Our target was a type VII toxin-antitoxin system HepT family RNase toxin from Mycobacterium sp., or possibly one domain of it: FLTAIEGCISIAHHVAASEGWEAPDSNADAMRSLGRHGVISAELAGVMARAAGFCNLLVHRYETIDDNAVVSFLDHLDQLDYYIGSALGWLEA

We started from this 66-residue minibinder: MSEKTKDELRKILLKIRYNLFLIAVENEGINSRRAKRLSRRIMYQLRKYYGITDPEEAERFLRSIQ

Predicted starting complex, target first:
Amino acid sequence: FLTAIEGCISIAHHVAASEGWEAPDSNADAMRSLGRHGVISAELAGVMARAAGFCNLLVHRYETIDDNAVVSFLDHLDQLDYYIGSALGWLEA
Amino acid sequence: MSEKTKDELRKILLKIRYNLFLIAVENEGINSRRAKRLSRRIMYQLRKYYGITDPEEAERFLRSIQ
């Protein structure tokens, strides 16, 4: 789960650099920048920005891992694939 | 954006989608609706961008980009 989100964040930074946009200030800003430039919808950009921020909180804290986190992760798989589909569609447009 | 850069991004996106597929298989099984949907999308990308239609060749390619 965290690895997949990290991959999506990496894509956002690569797109910003390749297009010559101003460097994002954070991982969440990188996701919002994709929304501002039409790579993904504004709604999806908000979802991904929140996911990037949540991922950052997890890295900075030791968590007692529970089964609820695993279940929530499965609900987000479709949103991550929607991100991938949106980015591919933009790349080929 | 150059075609080389586009191809680099395509491979990263395919790598992520393959990781999502592996997670779906591990948690829901290879015959789940989500695993089948992801597999179809992966195979579409492989055929469209790399001309790959053989499942064994697809697996070798997908493992090579990890």

The site was a helical surface on the target, where a hydrophobic patch, including Ile11, Ile84, Leu88 and Leu91, lay alongside the acidic Asp78, Asp81 and Glu92. The binder's first helix covered much of the patch, while its second faced the acids. Every structure and every change in binding that follows came from a computer model, and none was measured.

The first candidate, p.Leu9Arg, was predicted to reduce affinity sharply. In the binder's first helix, Leu9 had nestled against the target's His14 and Leu91. With arginine there, the binder could not be placed reliably, so we can only infer that a long, charged side chain fitted poorly. The starting sequence remained the working design.

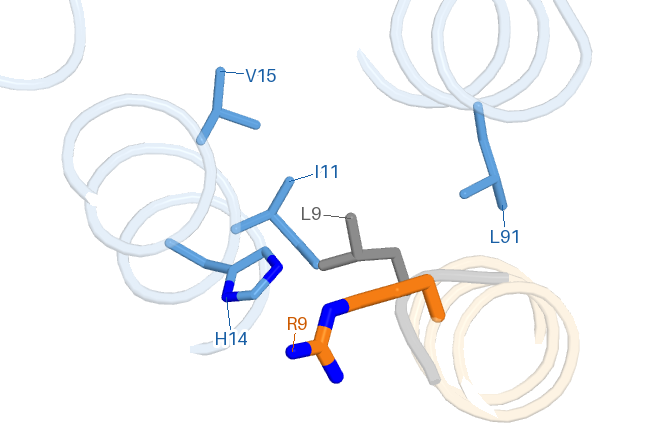
Here is p.Leu9Arg by target Ile11, His14, Val15 and Leu91, with the old side chain gray, the new one orange and target residues blue. In every panel, a dashed line is a polar contact in that particular model; some don't hold up in repeat predictions, and the text doesn't count them.

As a variant of the working design, p.Leu20Ser was a weaker predicted binder. Leu20, further along that helix, had rested on target Leu80 and Asp81, whereas serine only grazed target Leu77 and Leu80. A small hydroxyl group probably left hydrophobic surface uncovered.

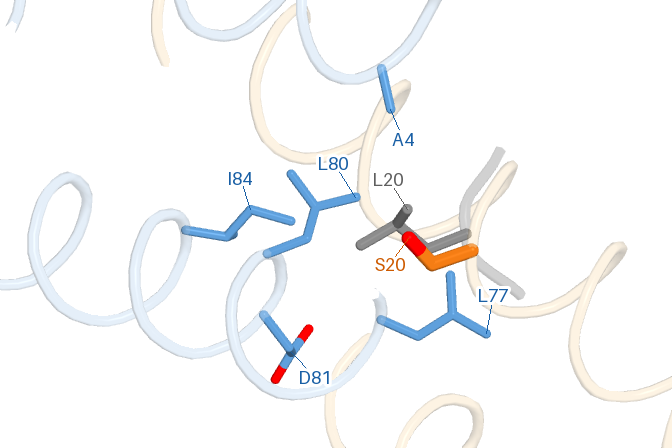
The swap p.Leu20Ser is shown among target Leu77, Leu80, Asp81 and Ile84.

In the modelled complex, p.Ile12Arg bound more favorably than the working design. Isoleucine, in the first helix, had contacted only target Ile11. Arginine kept that contact and added hydrogen bonds to target Ser10 and His14, suggesting that this spot suited a carbon stem with a polar tip. We carried the swap forward.

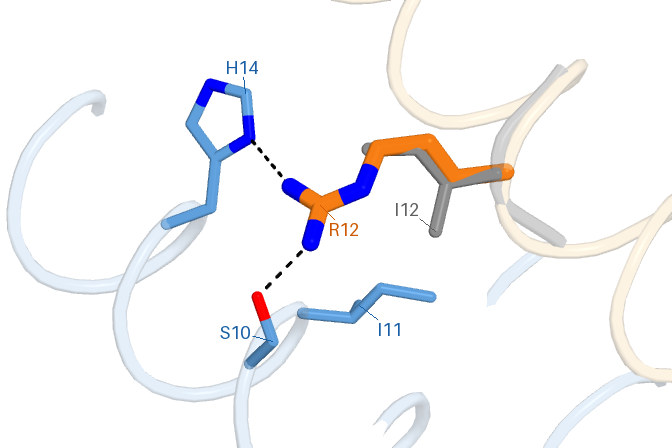
Target Ser10, Ile11 and His14 appear beside p.Ile12Arg.

According to the prediction, p.Arg10Ala bound worse than the working design. The binder's Arg10 had leaned on target Leu88 from the first helix, and alanine scarcely reached it. Arginine's long stem may have been serving as hydrophobic packing, and it stayed.

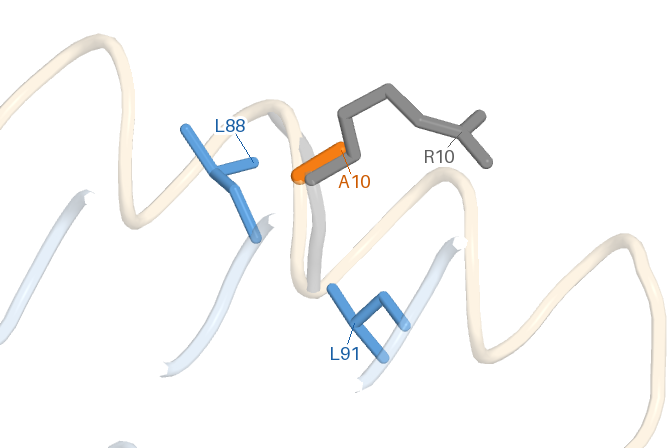
This view shows p.Arg10Ala with target Leu88 and Leu91.

Next came p.Met1Phe, p.Glu8Ala and p.Arg12Ala together, and predicted affinity worsened greatly. At the binder's N-terminus, phenylalanine kept methionine's contacts with target Ser18, Glu19 and Trp90 and added Leu91. The alanines, however, gave up binder Glu8's contact with target His14 and both of binder Arg12's hydrogen bonds. Those losses were a plausible cause, though no swap was isolated.

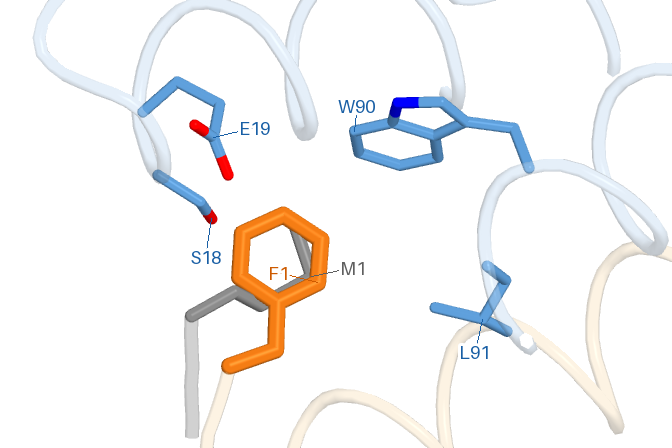
Here p.Met1Phe is drawn with target Ser18, Glu19, Trp90 and Leu91.

The p.Gln45Arg swap enhanced predicted affinity. Glutamine, in the second helix, had lain against target Leu88. Arginine did the same and also formed a salt bridge with target Glu92, apparently satisfying a hydrophobic neighbor and an acidic one at once. It joined Arg12 in the working design.

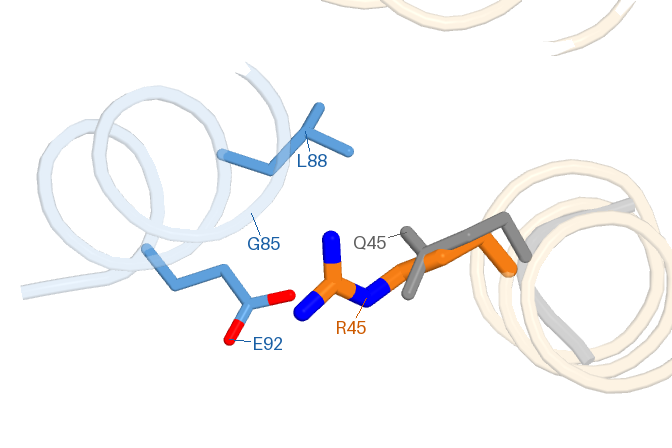
Target Gly85, Leu88 and Glu92 frame p.Gln45Arg.

The candidate combining p.Leu14Ser, p.Arg37Ile and p.Arg41Leu was a far weaker predicted binder. Binder Leu14 had only brushed target Leu88, but the two second-helix arginines had paired with target Asp78 and Asp81, respectively. No trustworthy arrangement of the complex emerged. Offering hydrocarbon to those acids was a likely problem, although the serine could also have disturbed the binder's fold.

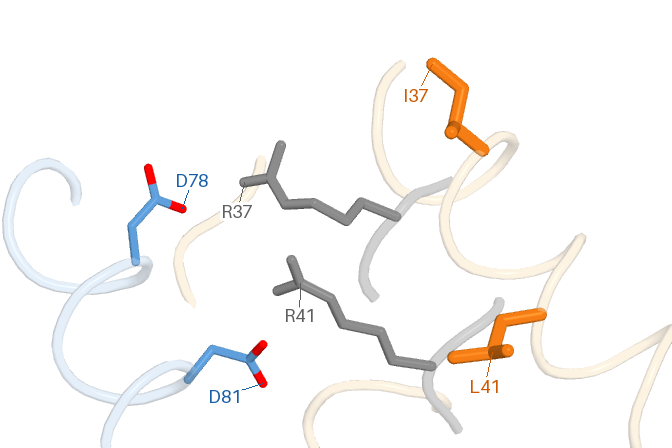
The swaps p.Arg41Leu and p.Arg37Ile are laid onto the earlier design's pose, by target Asp78 and Asp81.

In the modelled complex, p.Arg41Lys bound about as favorably as the working design. Lysine preserved the salt bridge to target Asp81, so either positive side chain seemed adequate. We kept arginine.

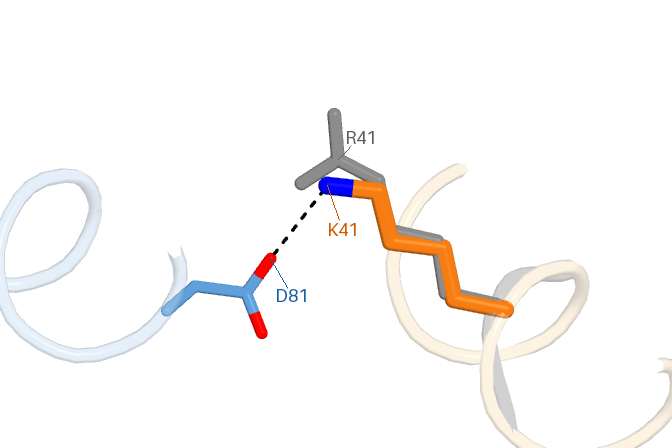
Here p.Arg41Lys faces target Asp81.

According to the prediction, p.Arg45Val bound worse than the working design. Valine lost the salt bridge to target Glu92 and hardly met target Leu88. Taken with the earlier glutamine, this suggested that the position rewarded both reach and positive charge.

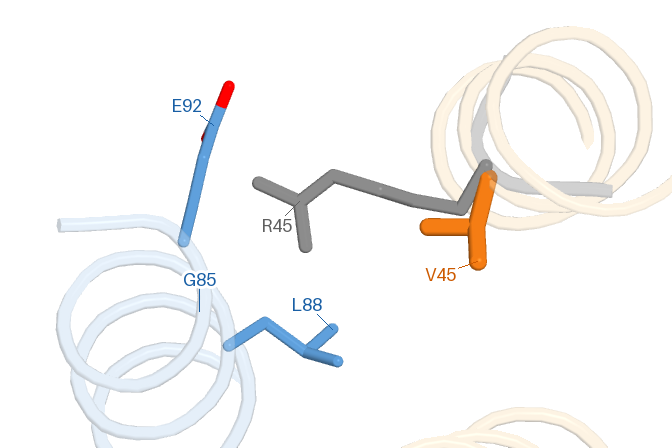
The swap p.Arg45Val appears with target Gly85, Leu88 and Glu92.

Then came p.Arg12Lys, p.Arg17Thr and p.Arg34Phe, and computed affinity fell steeply. Lysine retained the contacts of binder Arg12. Threonine, in the first helix, lost a salt bridge to target Asp81 and most of the contact with target Ile84. Phenylalanine, in the second, still touched target Leu77 and Asp78 but could not pair with the acid. The two missing salt bridges offered a likely explanation, with their shares unknown.

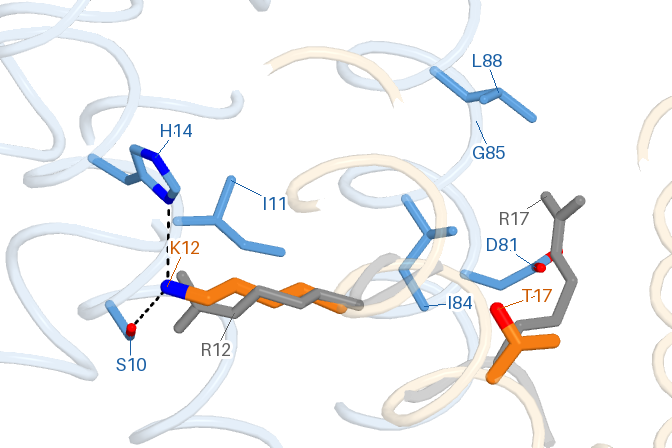
Both p.Arg12Lys and p.Arg17Thr are shown, with target residues including Ser10, His14, Asp81 and Ile84.

Together, p.Lys6Ser, p.Arg12Gln and p.Lys48Thr were roughly neutral for predicted affinity, and were not kept. Binder position 6 skimmed target Leu91 either way. Glutamine held on to target Ile11 without arginine's hydrogen bonds, and threonine gave up a second-helix salt bridge to target Glu92. New packing elsewhere, such as binder Leu9 on target Ile11, may have compensated, but the contacts did not fully explain the tolerance.

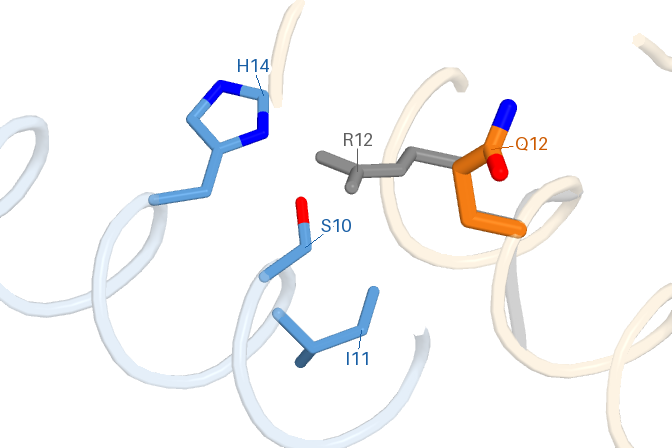
This view places p.Arg12Gln beside target Ser10, Ile11 and His14.

As a variant of the working design, p.Glu8Thr was predicted to be about equally effective. Threonine largely withdrew from target His14, where glutamate had rested, while binder Leu9 and Ile23 picked up target Ile11 and Phe73, respectively. The glutamate's contact seemed dispensable, and the working design stood.

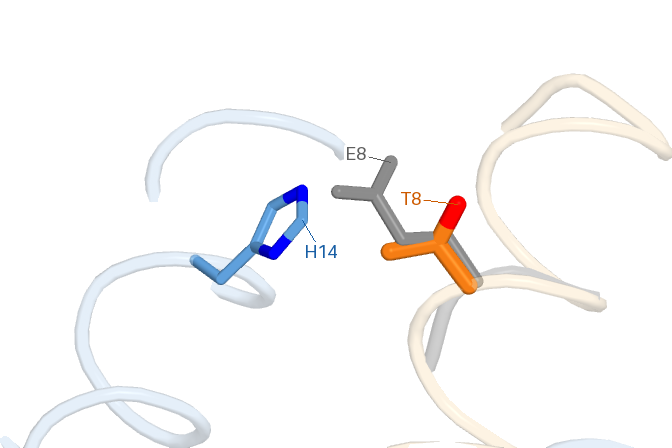
Here p.Glu8Thr sits near target His14.

In the modelled complex, the candidate with p.Glu8Thr, p.Asn19Glu and p.Ser39Leu bound more favorably than the working design. Threonine again only grazed target His14. The binder's new Glu19, in the first helix, just reached target Thr3 and Ala4, where asparagine had made no lasting contact. Binder position 39, in the second helix, had no steady partner on the target before or after.

Elsewhere, binder Leu9 gained target Ile11 and binder Leu20 gained target Ile84, while binder Lys48 lost its salt bridge. Since p.Glu8Thr alone had been neutral, the gain presumably needed at least one of its companions, but the contacts did not say which. All three went forward.

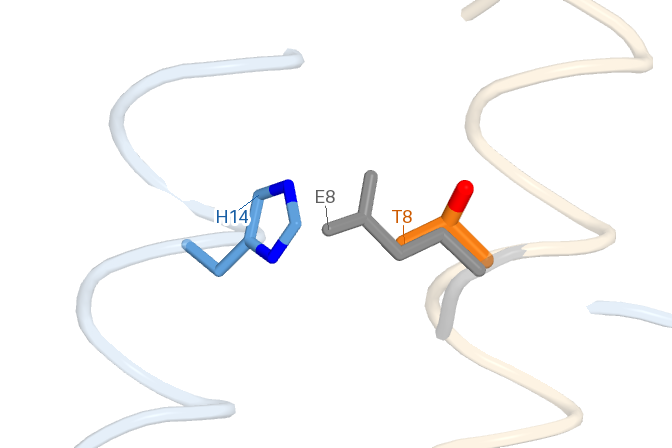
Of the three swaps, p.Glu8Thr is drawn with target His14.

According to the prediction, p.Arg41Lys in this new background bound much like the working design. The salt bridge to target Asp81 survived again, supporting the idea that charge mattered more here than the shape of the tip. Arginine stayed.

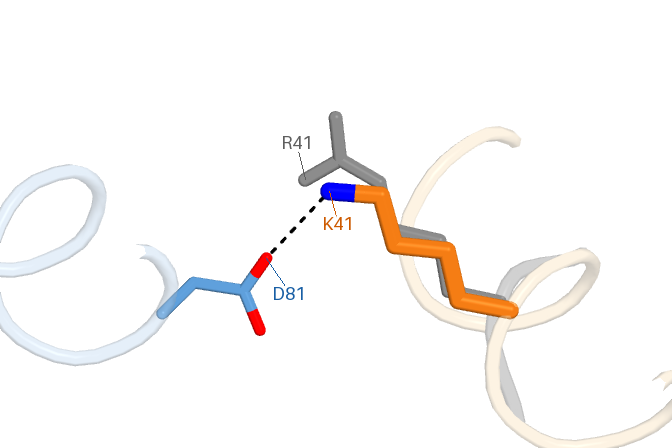
Target Asp81 is shown opposite p.Arg41Lys.

With p.Met1Val, p.Glu19Ile and p.Arg34Leu, predicted affinity worsened greatly. Valine kept methionine's contact with the target's Glu19 but lost target Trp90. The binder's own position 19 remained marginal, and leucine at 34 kept target Leu77 while losing the salt bridge to target Asp78. Either loss might have mattered, as might removing the recently added glutamate.

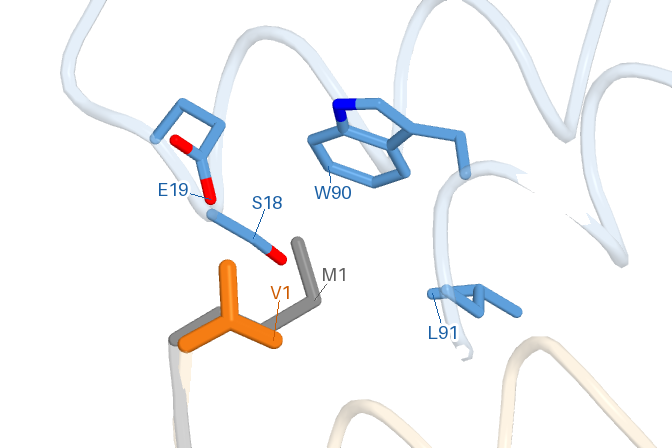
The swap p.Met1Val is seen with target Ser18, Glu19, Trp90 and Leu91.

The combination of p.Glu3Pro, p.Arg41Lys and p.Tyr44Arg was about neutral for predicted affinity, and was not adopted. Binder positions 3 and 44, one in each helix, made no consistent target contact in either form, and lysine still paired with target Asp81. Binder Arg37 lost its salt bridge to target Asp78 without an evident net cost.

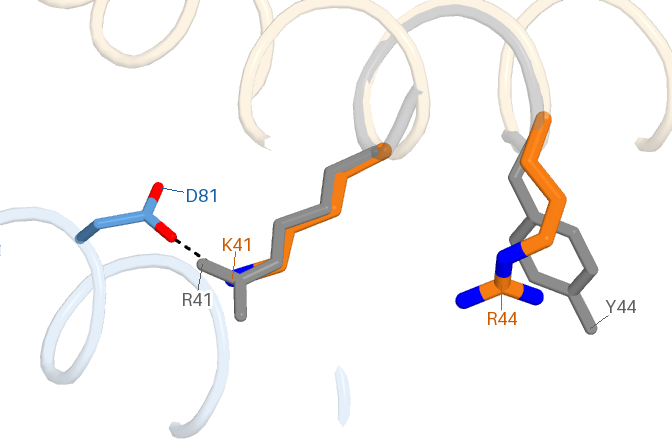
Here p.Arg41Lys and p.Tyr44Arg appear with target Asp81.

As a variant of the working design, p.Ile65Val was a comparable binder in the prediction. Neither side chain engaged the target from the binder's C-terminal loop, which probably explained why trimming one carbon mattered little. Isoleucine remained.

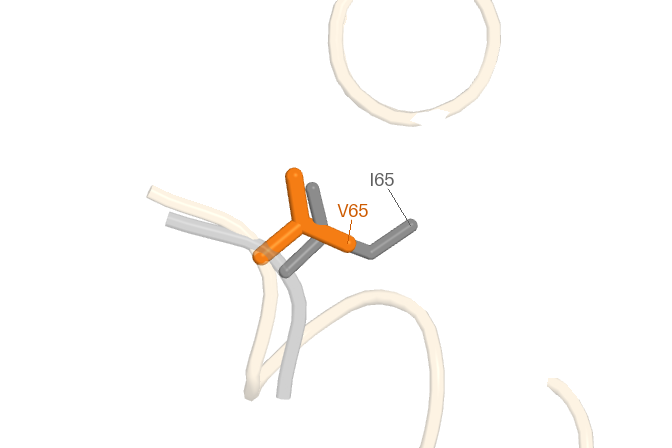
The swap p.Ile65Val is shown with no target residue near enough to draw.

In the modelled complex, p.Arg12Ile bound less favorably than the working design. Restoring the original residue preserved contact with target Ile11 but removed the hydrogen bonds to target Ser10 and His14, and binder Leu9 and Leu20 each lost some packing. This reinforced the inference that a polar tip helped here.

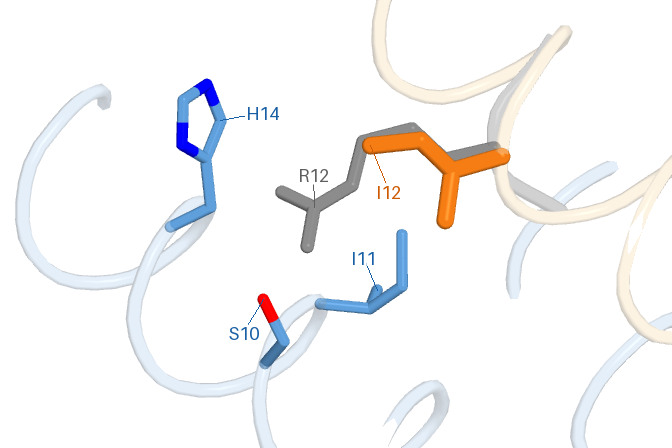
Target Ser10, Ile11 and His14 accompany p.Arg12Ile.

The best design overall carried p.Glu8Thr, p.Ile12Arg, p.Asn19Glu, p.Ser39Leu and p.Gln45Arg, and was predicted to bind far better than the start, with a confidently modelled interface. Its sequence was: MSEKTKDTLRKRLLKIRYELFLIAVENEGINSRRAKRLLRRIMYRLRKYYGITDPEEAERFLRSIQ

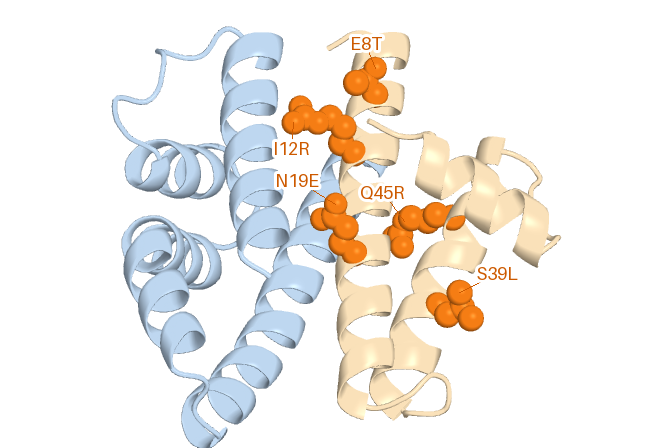
The final complex shows the target in pale blue, the binder in pale orange and the changed side chains as orange spheres.

So what did this target want? The predictions favored a hydrophobic face on the binder's first helix, with leucines at 9 and 20. Binder Leu13, Ile16 and Ile23 completed that face, though they were never varied. Around it, the predictions favored long side chains, with binder Arg10 on target Leu88, binder Arg12 reaching target Ser10 and His14, and binder Arg45 spanning target Leu88 and Glu92. Glutamine at 12 was tolerated in one combination.

They also favored positive charge opposite target Asp78 and Asp81, from binder positions 17, 34, 37 and 41, with lysine serving as well as arginine at 41. Those charges were removed only in combined swaps, so their individual worth remained uncertain. The things to avoid, on these predictions, were arginine at binder position 9, small side chains at 10, 20 or 45, a purely hydrophobic residue at 12, and stripping positive charge from opposite the target's two aspartates.